The target is the putative phosphatase YieH from Aquitalea. Its site spans several helices and adjoining loops, mixing aromatic and aliphatic side chains with charged ones. All structures and changes in binding described here are computed predictions, not experimental observations.

Target sequence: MFKIKAVIFDCDGTLVDSESLSARLIGRILQQHGHALDEASILQYFRGRPYARFLDDIKQHFPQLDGELFSRQFREQSLPLLASELDTMPGAHDLLAALQLPRCIASNGPRQKIETSLHSTGLKPYFGDAIISAYEVNAWKPDPALIQHALRLLDAAPGDCLLVEDSASGIAAGLAAGVAVAGVHLDAASAAQFAGQIAIFPGLPELAAALGLSLPHRH

Starting minibinder, 92 residues: MREVFRKFLKFIGFEVSDELYDLLEEYVENHADDEVRENFADGNLTDDDFKKAFKYVLKKYDDLSPEAKEEVQEINMMYQMFGGYDFFAQAV

Co-folded model of the target and the binder:
């Protein structure tokens, strides 16, 4: 029974798989420093760990590691890798191709990162210029103001809009703006925190089904 | 004072303008909690201490020069790429 007239999408973790890409980059830079760790081990060891803490831990195990060089390489290689190797979250293309409602991106990231991500994954045509970066409006999630800017762009009332999000800060922004929220790809803590306040889906295919969208099926 | 921030920023791969250093130092002088002040006095700035100081800078983002705005975006983008950290992800 969704009577939605517009949809706001987060980008990272909602439509595009930035976490896997970041782990891949860390692994490649470690290998350039002579240390082989596979992507799964990197995710396991460093998930949820602050960057400076991660560098300290790695330097204790590998005293010859040049941490300043590692950090510079990570920074310098991030955007090129985003441009060449970023994947969508499963079902992103199918959902957006089937969606017949106005939509936009609302993201805490800089416009350059958002545009690169959408271009690299082929999602840009679904949004065109309907992209709002927190940096351009000086309002970052969980502040509801970013979502309020998105509502103005879409010419939509809060009660007519759905926000699709994967993060606690994004969900909080949507709720504070009075917008219905669909959580996708939530970790267990976020799912528990917002249970009963939002609609929760394992991923985008399940959201598409709940929206009544016809997706390609093969037998 | 600046040297403590310079050491931390170099460790995470950044050199920044005097404008950003001025704001980071203003935070420590006028707004920092006891934990940040103690760590700063010891010369051992933690990632959490930096996040607190950087959040102060972010409150003034709209007033920053174009150069300082770019530096802020680069720092936040690196943290977002690493493990999905966003300086703004904490509750308001």
């Amino acid at each position: 029974m969704f009577k939605i007239k517009a949809v706001i999408f987060d980008c990272d973790g909602t439509l595009v798989d930035s976490e896997s890409l970041s782990a891949r980059l860390i692994g490649r830079i470690l290998q350039q420093h002579g240390h082989a760790l596979d992507e799964a081990s990197i995710l396991q060891y460093f998930r949820g760990r602050p960057y400076a803490r991660f560098l300290d831990d790695i330097k204790q195990h590998f005293p010859q590691l040049d941490g300043e060089l590692f950090s510079r390489q990570f920074r310098e290689q991030s955007l090129p890798l985003l441009a060449s190797e970023l994947d969508t979250m499963p079902g992103a293309h199918d959902l957006l191709a089937a969606l017949q409602l106005p939509r936009c991106i609302a993201s805490n990231g800089p416009r350059q990162k958002i545009e690169t991500s959408l271009h690299s994954t082929g999602l840009k045509p679904y949004f065109g210029d309907a992209i709002i970066s927190a940096y351009e409006v000086n309002a970052w999630k969980p502040d509801p103001a970013l979502i309020q800017h998105a509502l103005r762009l879409l010419d939509a009332a809060p009660g007519d809009c759905l926000l699709v999000e994967d993060s606690a800060s994004g969900i909080a922004a949507g709720l504070a703006a009075g917008v219905a929220v669909a959580g996708v790809h939530l970790d267990a803590a976020s799912a528990a925190q917002f249970a009963g306040q939002i609609a929760i889906f394992p991923g985008l295919p399940e959201l598409a089904a709940a929206l009544g969208l016809s997706l390609p099926h093969r037998h | 004072m600046r040297e403590v921030f310079r050491k931390f920023l170099k460790f995470i791969g950044f050199e920044v303008s005097d404008e950003l250093y001025d704001l980071l130092e203003e935070y420590v002088e006028n707004h920092a909690d006891d934990e940040v002040r103690e760590n700063f006095a010891d010369g051992n700035l933690t990632d959490d201490d930096f996040k607190k100081a950087f959040k102060y800078v972010l409150k003034k983002y709209d007033d920053l020069s174009p150069e300082a705005k770019e530096e802020v975006q680069e720092i936040n983008m690196m943290y977002q790429m690493f493990g999905g950290y966003d300086f703004f992800a904490q509750a308001v």

## Mutant 1: Tyr85

Changing binder tyrosine 85 to glutamate leaves the ranking about level, so the starting design remains the incumbent, the best so far. Both side chains rest against target Pro50, a contact that apparently needs no ring.

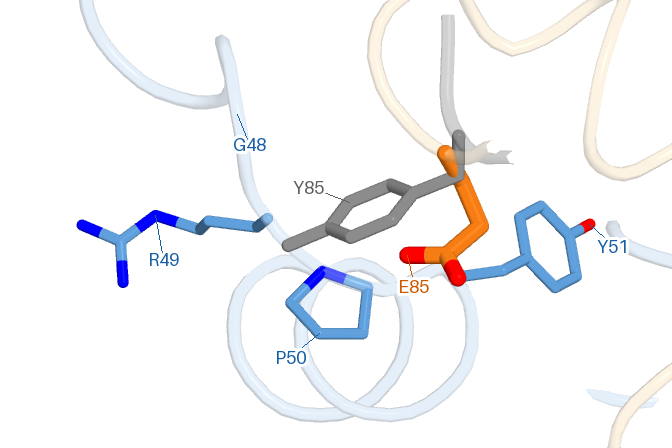
Tyrosine 85 (gray) to glutamate (orange), with target Arg49, Pro50 and Tyr51 in blue. Each close-up shows one of several predicted models, with close polar atoms joined by dashes; the discussion ignores those that don't recur across predictions.

## Mutant 2: Ile12 and Tyr61

Isoleucine 12 to serine with tyrosine 61 to isoleucine ranks lower. Ile12 originally touches target Tyr51 and Ala52, and Tyr61 meets target Tyr135 and Trp140. Reduced nonpolar packing is plausible, but the mutant cannot be placed reliably, and neither edit is isolated.

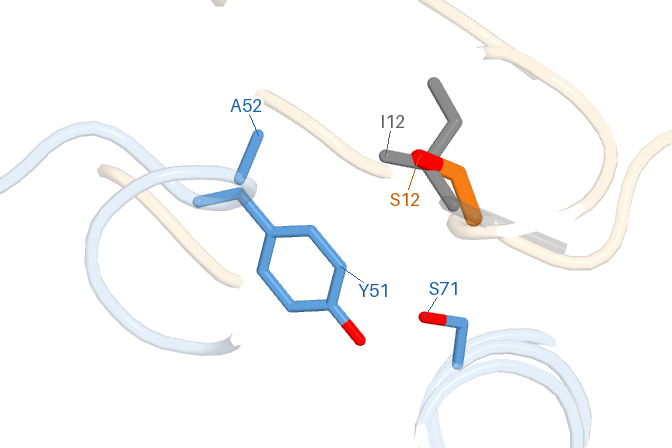
Isoleucine 12 to serine, overlaid on the earlier pose, near target Tyr51 and Ala52.

## Mutant 3: Asp62

Aspartate 62 to lysine ranks higher and is carried forward. The aspartate lies against target Asn138, which the lysine only grazes. Charge reversal may help, but the contacts, which also thin out elsewhere, do not explain the gain.

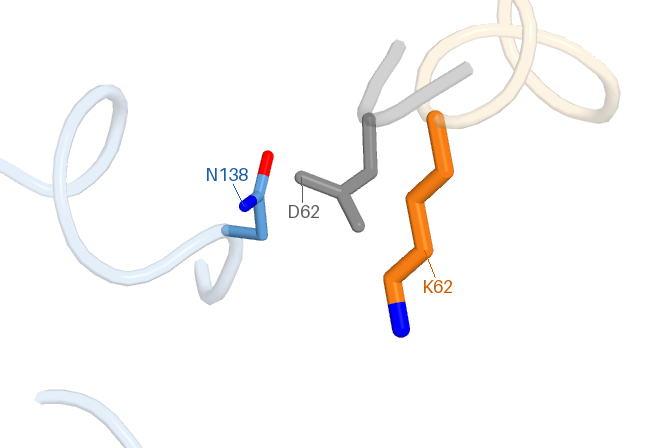
Aspartate 62 to lysine, beside target Asn138.

## Mutant 4: Phe11 and Asp47

With phenylalanine 11 to tyrosine and aspartate 47 to serine, the mutant ranks far higher and becomes the incumbent. In the binder's first helix, Tyr11 still packs against target Leu55 and now hydrogen-bonds to target Asp56, as its added hydroxyl allows. Ser47 gains contact with target Arg53 and removes a negative charge near that same aspartate. Either edit could account for the rise.

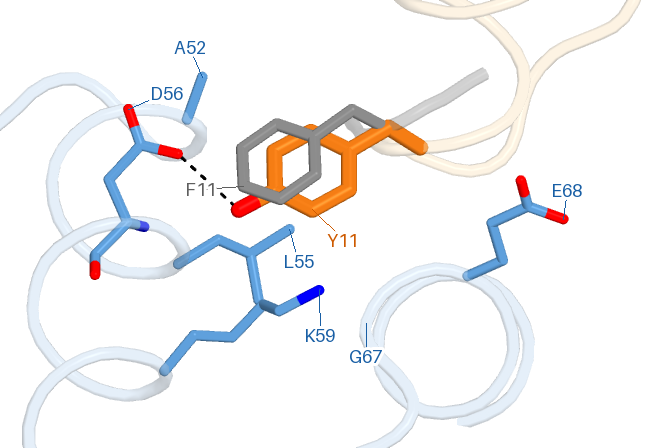
Phenylalanine 11 to tyrosine, among target Leu55, Asp56, Lys59 and Gly67.

## Mutant 5: Glu35 and Tyr85

Glutamate 35 to aspartate plus tyrosine 85 to histidine ranks far lower. Neither acid at binder position 35 engages the target steadily, while His85 gives up the tyrosine's packing against target Arg49 and Pro50. That loss is the likelier cause, though an indirect effect of Asp35 remains possible.

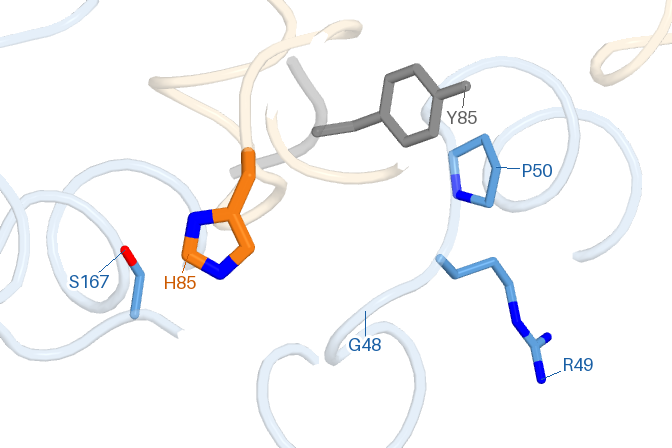
Tyrosine 85 to histidine, near target Arg49 and Pro50.

## Mutant 6: Gln73

Editing glutamine 73 to phenylalanine lowers the rank. The ring, in the binder's fifth helix, retains target Tyr135 and adds Pro110, but binder Met77 loses target Lys113. The extra bulk may disturb packing one turn along.

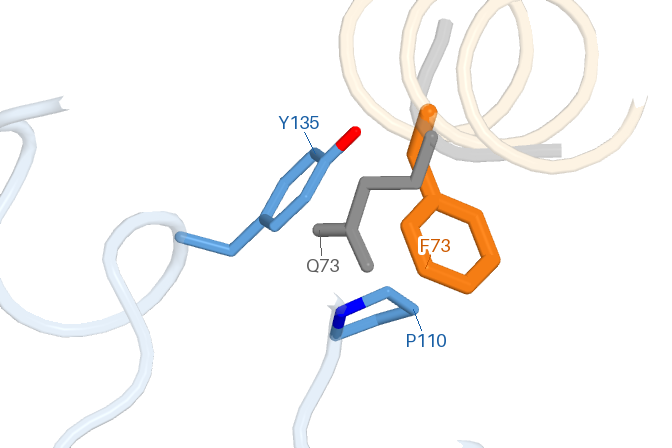
Glutamine 73 to phenylalanine, with target Pro110 and Tyr135.

## Mutant 7: Phe82

The mutant carrying phenylalanine 82 to valine ranks higher and takes over as incumbent. From the loop after the fifth helix, valine reaches target Ile26, Tyr51, Phe54 and Phe74, giving up only Phe46. A compact side chain may fit this hydrophobic pocket with less strain.

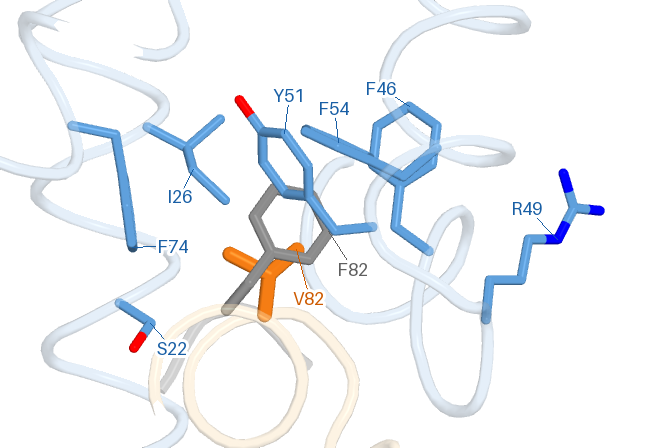
Phenylalanine 82 to valine, among target Ile26, Phe46, Tyr51, Phe54 and Phe74.

## Mutant 8: Tyr61 and Tyr85

Together, tyrosine 61 to phenylalanine and tyrosine 85 to arginine rank far lower. Phe61 preserves the contacts with target Tyr135 and Trp140. Arg85 leaves target Arg49 and Pro50 for a salt bridge with target Asp166, which may be a poor trade.

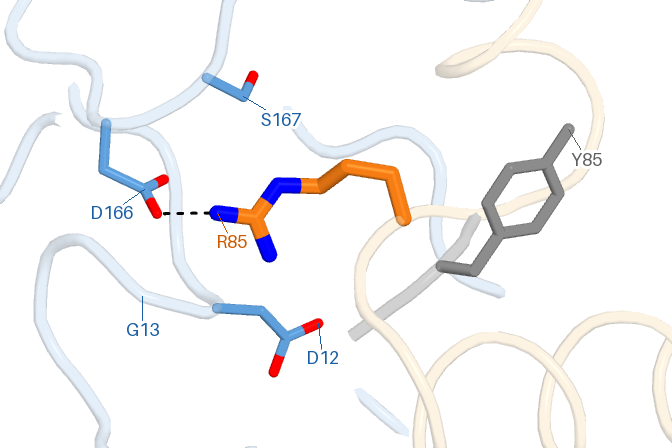
Tyrosine 85 to arginine, with the old binder overlaid on the new pose, near target Asp166 and Ser167.

## Mutant 9: Gly43

Glycine 43 to aspartate sends the design far lower. This loop position has no stable target contact in either form, yet binder Phe8 loses target Ala52, and binder Tyr11 loses target Lys59 and Gly67. Glycine may permit a backbone turn that helps position the first helix.

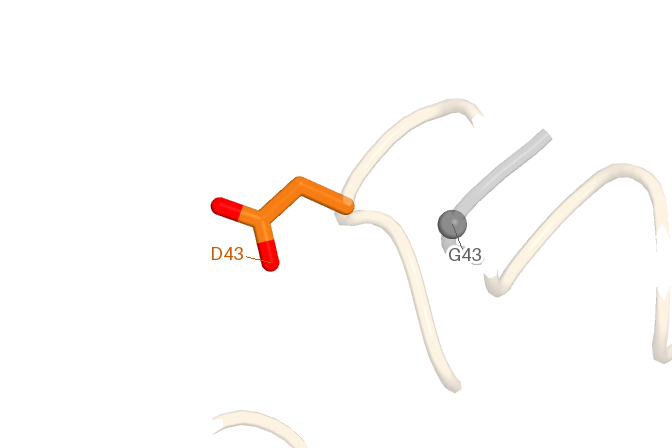
Glycine 43 to aspartate, with no target residue close enough to draw.

## Mutant 10: Tyr79

A change of tyrosine 79 to leucine ranks far lower. The tyrosine spans target Pro50 and Tyr51 from the fifth helix, whereas leucine reaches only Tyr51. Aromatic faces stack well on proline, so hydrophobicity alone seems insufficient.

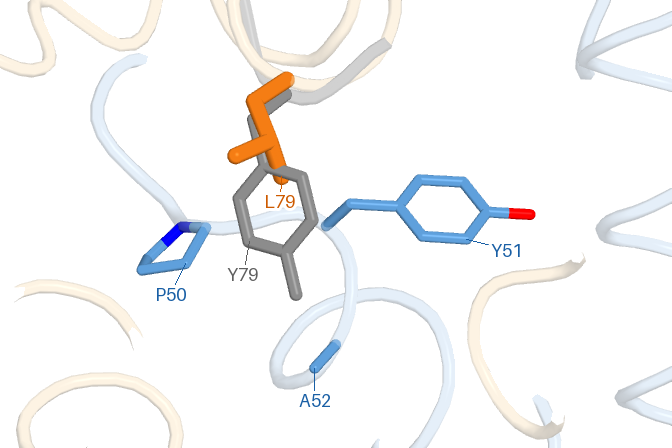
Tyrosine 79 to leucine, beside target Pro50 and Tyr51.

## Mutant 11: Ala89

With alanine 89 to tyrosine, the rank is far lower. Alanine, in the binder's tail, merely brushes the target, while tyrosine lies against target Pro142, Ala168 and Ser169 and hydrogen-bonds to Gln193. Binder Tyr11, Ser47 and Lys51 lose contacts, suggesting that accommodating the ring shifts the binder.

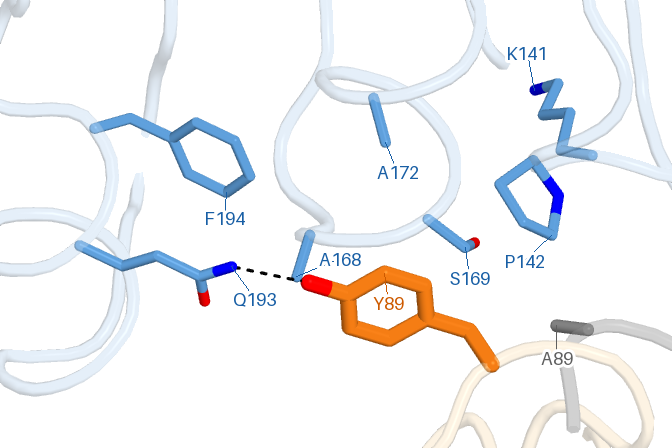
Alanine 89 to tyrosine, near target Pro142, Ala168, Ser169 and Gln193.

## Mutant 12: Ser47 and Phe88

Serine 47 to arginine combined with phenylalanine 88 to valine ranks far lower. Arg47 adds a salt bridge to target Asp56, while Val88 keeps target Trp140 but loses Tyr135. The missing ring, the bulkier arginine or both may outweigh the new charge pair.

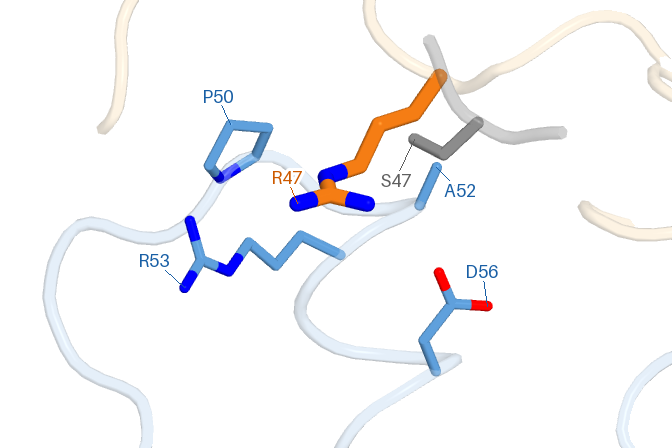
Serine 47 to arginine, with target Ala52, Arg53 and Asp56.

## Mutant 13: Val82 and Ala89

Pairing valine 82 to leucine with alanine 89 to tryptophan places the mutant far lower. Leu82 trades target Phe54 for Phe46, and Trp89 settles against target Trp140. Binder Tyr11, Ser47 and Lys51 lose the same contacts as in mutant 11, which points to bulk at position 89 without clearing the leucine.

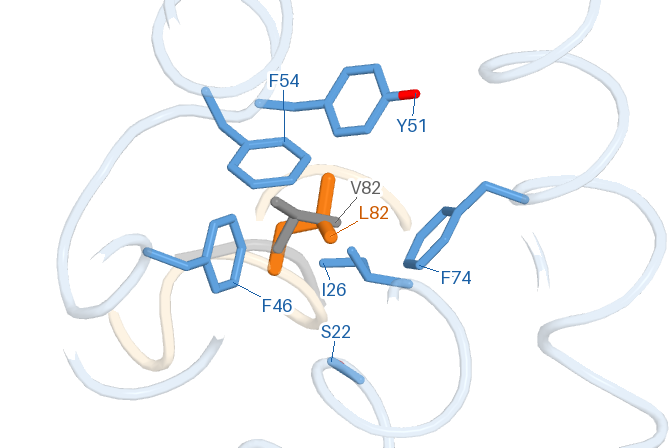
Valine 82 to leucine, among target Ile26, Phe46, Tyr51, Phe54 and Phe74.

## Mutant 14: Phe88

Phenylalanine 88 to glutamate ranks lower. This tail residue still touches target Trp140 but no longer Tyr135, and a carboxylate probably suits that aromatic surface less well than a ring.

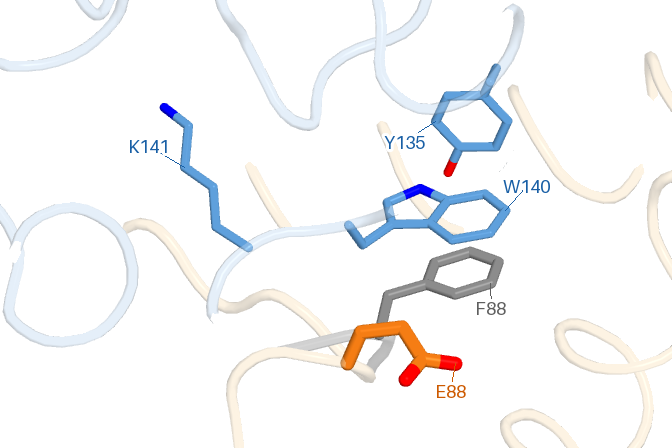
Phenylalanine 88 to glutamate, near target Tyr135 and Trp140.

## Mutant 15: Tyr61

On its own, tyrosine 61 to phenylalanine ranks about the same, and the incumbent stays. Either ring meets target Tyr135 and Trp140, so the hydroxyl appears dispensable. This implicates Arg85 in the large drop of mutant 8.

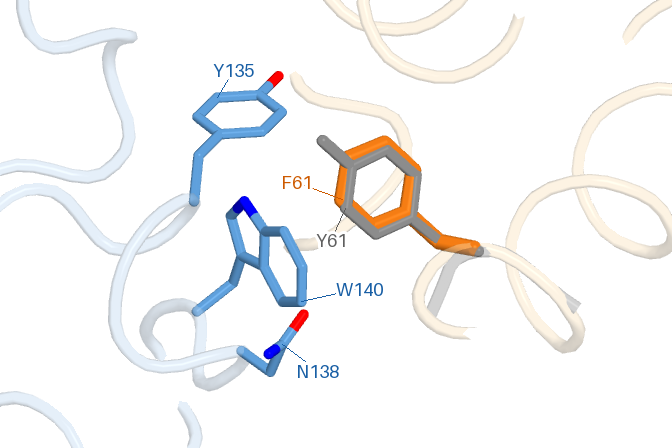
Tyrosine 61 to phenylalanine, beside target Tyr135 and Trp140.

## Mutant 16: Phe14 and Met77

The design ranks lower with phenylalanine 14 to tyrosine and methionine 77 to isoleucine. Tyr14 maintains contact with target Arg75, while Ile77 holds target Pro110 and Lys113 but loses Leu79. Methionine's longer, flexible chain may matter, although the edits are not separated.

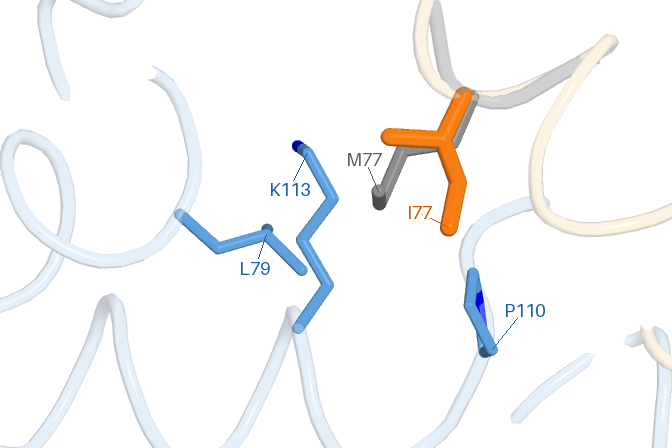
Methionine 77 to isoleucine, with target Leu79, Pro110 and Lys113.

## Mutant 17: Phe88

Changing phenylalanine 88 to methionine gives a lower rank. Like valine and glutamate, methionine retains target Trp140 and loses Tyr135. As it is nonpolar, the ring's shape seems to count as well as its hydrophobicity.

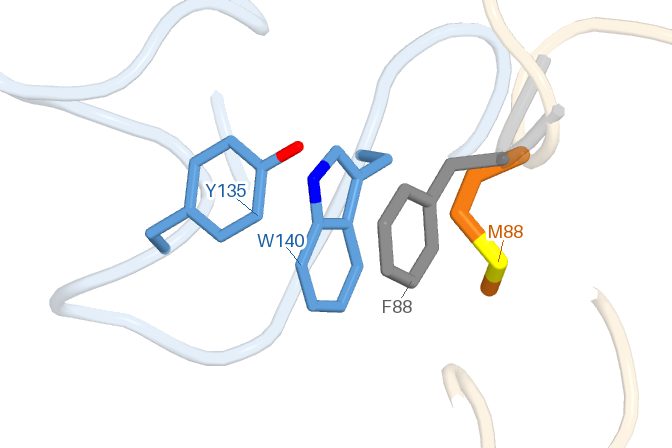
Phenylalanine 88 to methionine, near target Tyr135 and Trp140.

## Overall best design

Mutant 7 is the best of the series and ranks far higher than the start. It carries phenylalanine 11 to tyrosine, aspartate 47 to serine, aspartate 62 to lysine and phenylalanine 82 to valine.

Final sequence: MREVFRKFLKYIGFEVSDELYDLLEEYVENHADDEVRENFADGNLTSDDFKKAFKYVLKKYKDLSPEAKEEVQEINMMYQMVGGYDFFAQAV

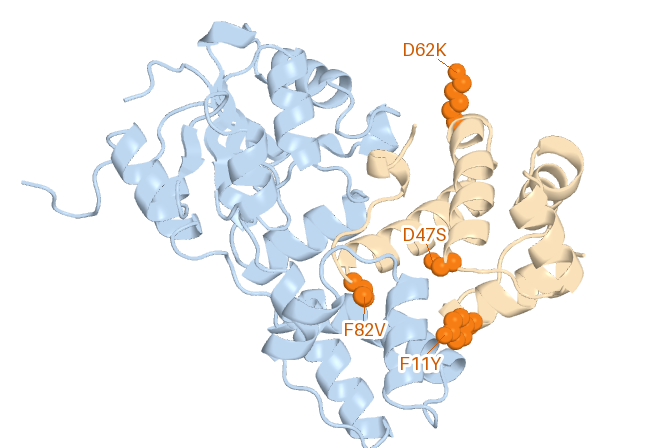
The final complex, with the target pale blue, the binder pale orange and side chains differing from the start as orange spheres.

The predictions favor a nonpolar interface centre, with a compact valine at binder position 82 in the pocket of target Ile26, Tyr51, Phe54 and Phe74, and binder methionines 77, 78 and 81 alongside. They favor binder rings at 79, across target Pro50 and Tyr51, and at 61 and 88, against target Tyr135 and Trp140. Binder position 85 fares best touching target Pro50, as tyrosine or glutamate does. Lysine is preferred to aspartate at binder position 62, and binder Tyr11, hydrogen-bonded to target Asp56, is favored jointly with a small, neutral Ser47.

For predicted binding, the binder edits to avoid are large rings at 89, phenylalanine at 73, aspartate in place of Gly43 and loss of the ring at 79 or 88. Added salt bridges and hydrogen bonds are an unreliable guide here, since several mutants gain them, shed existing packing and rank far lower.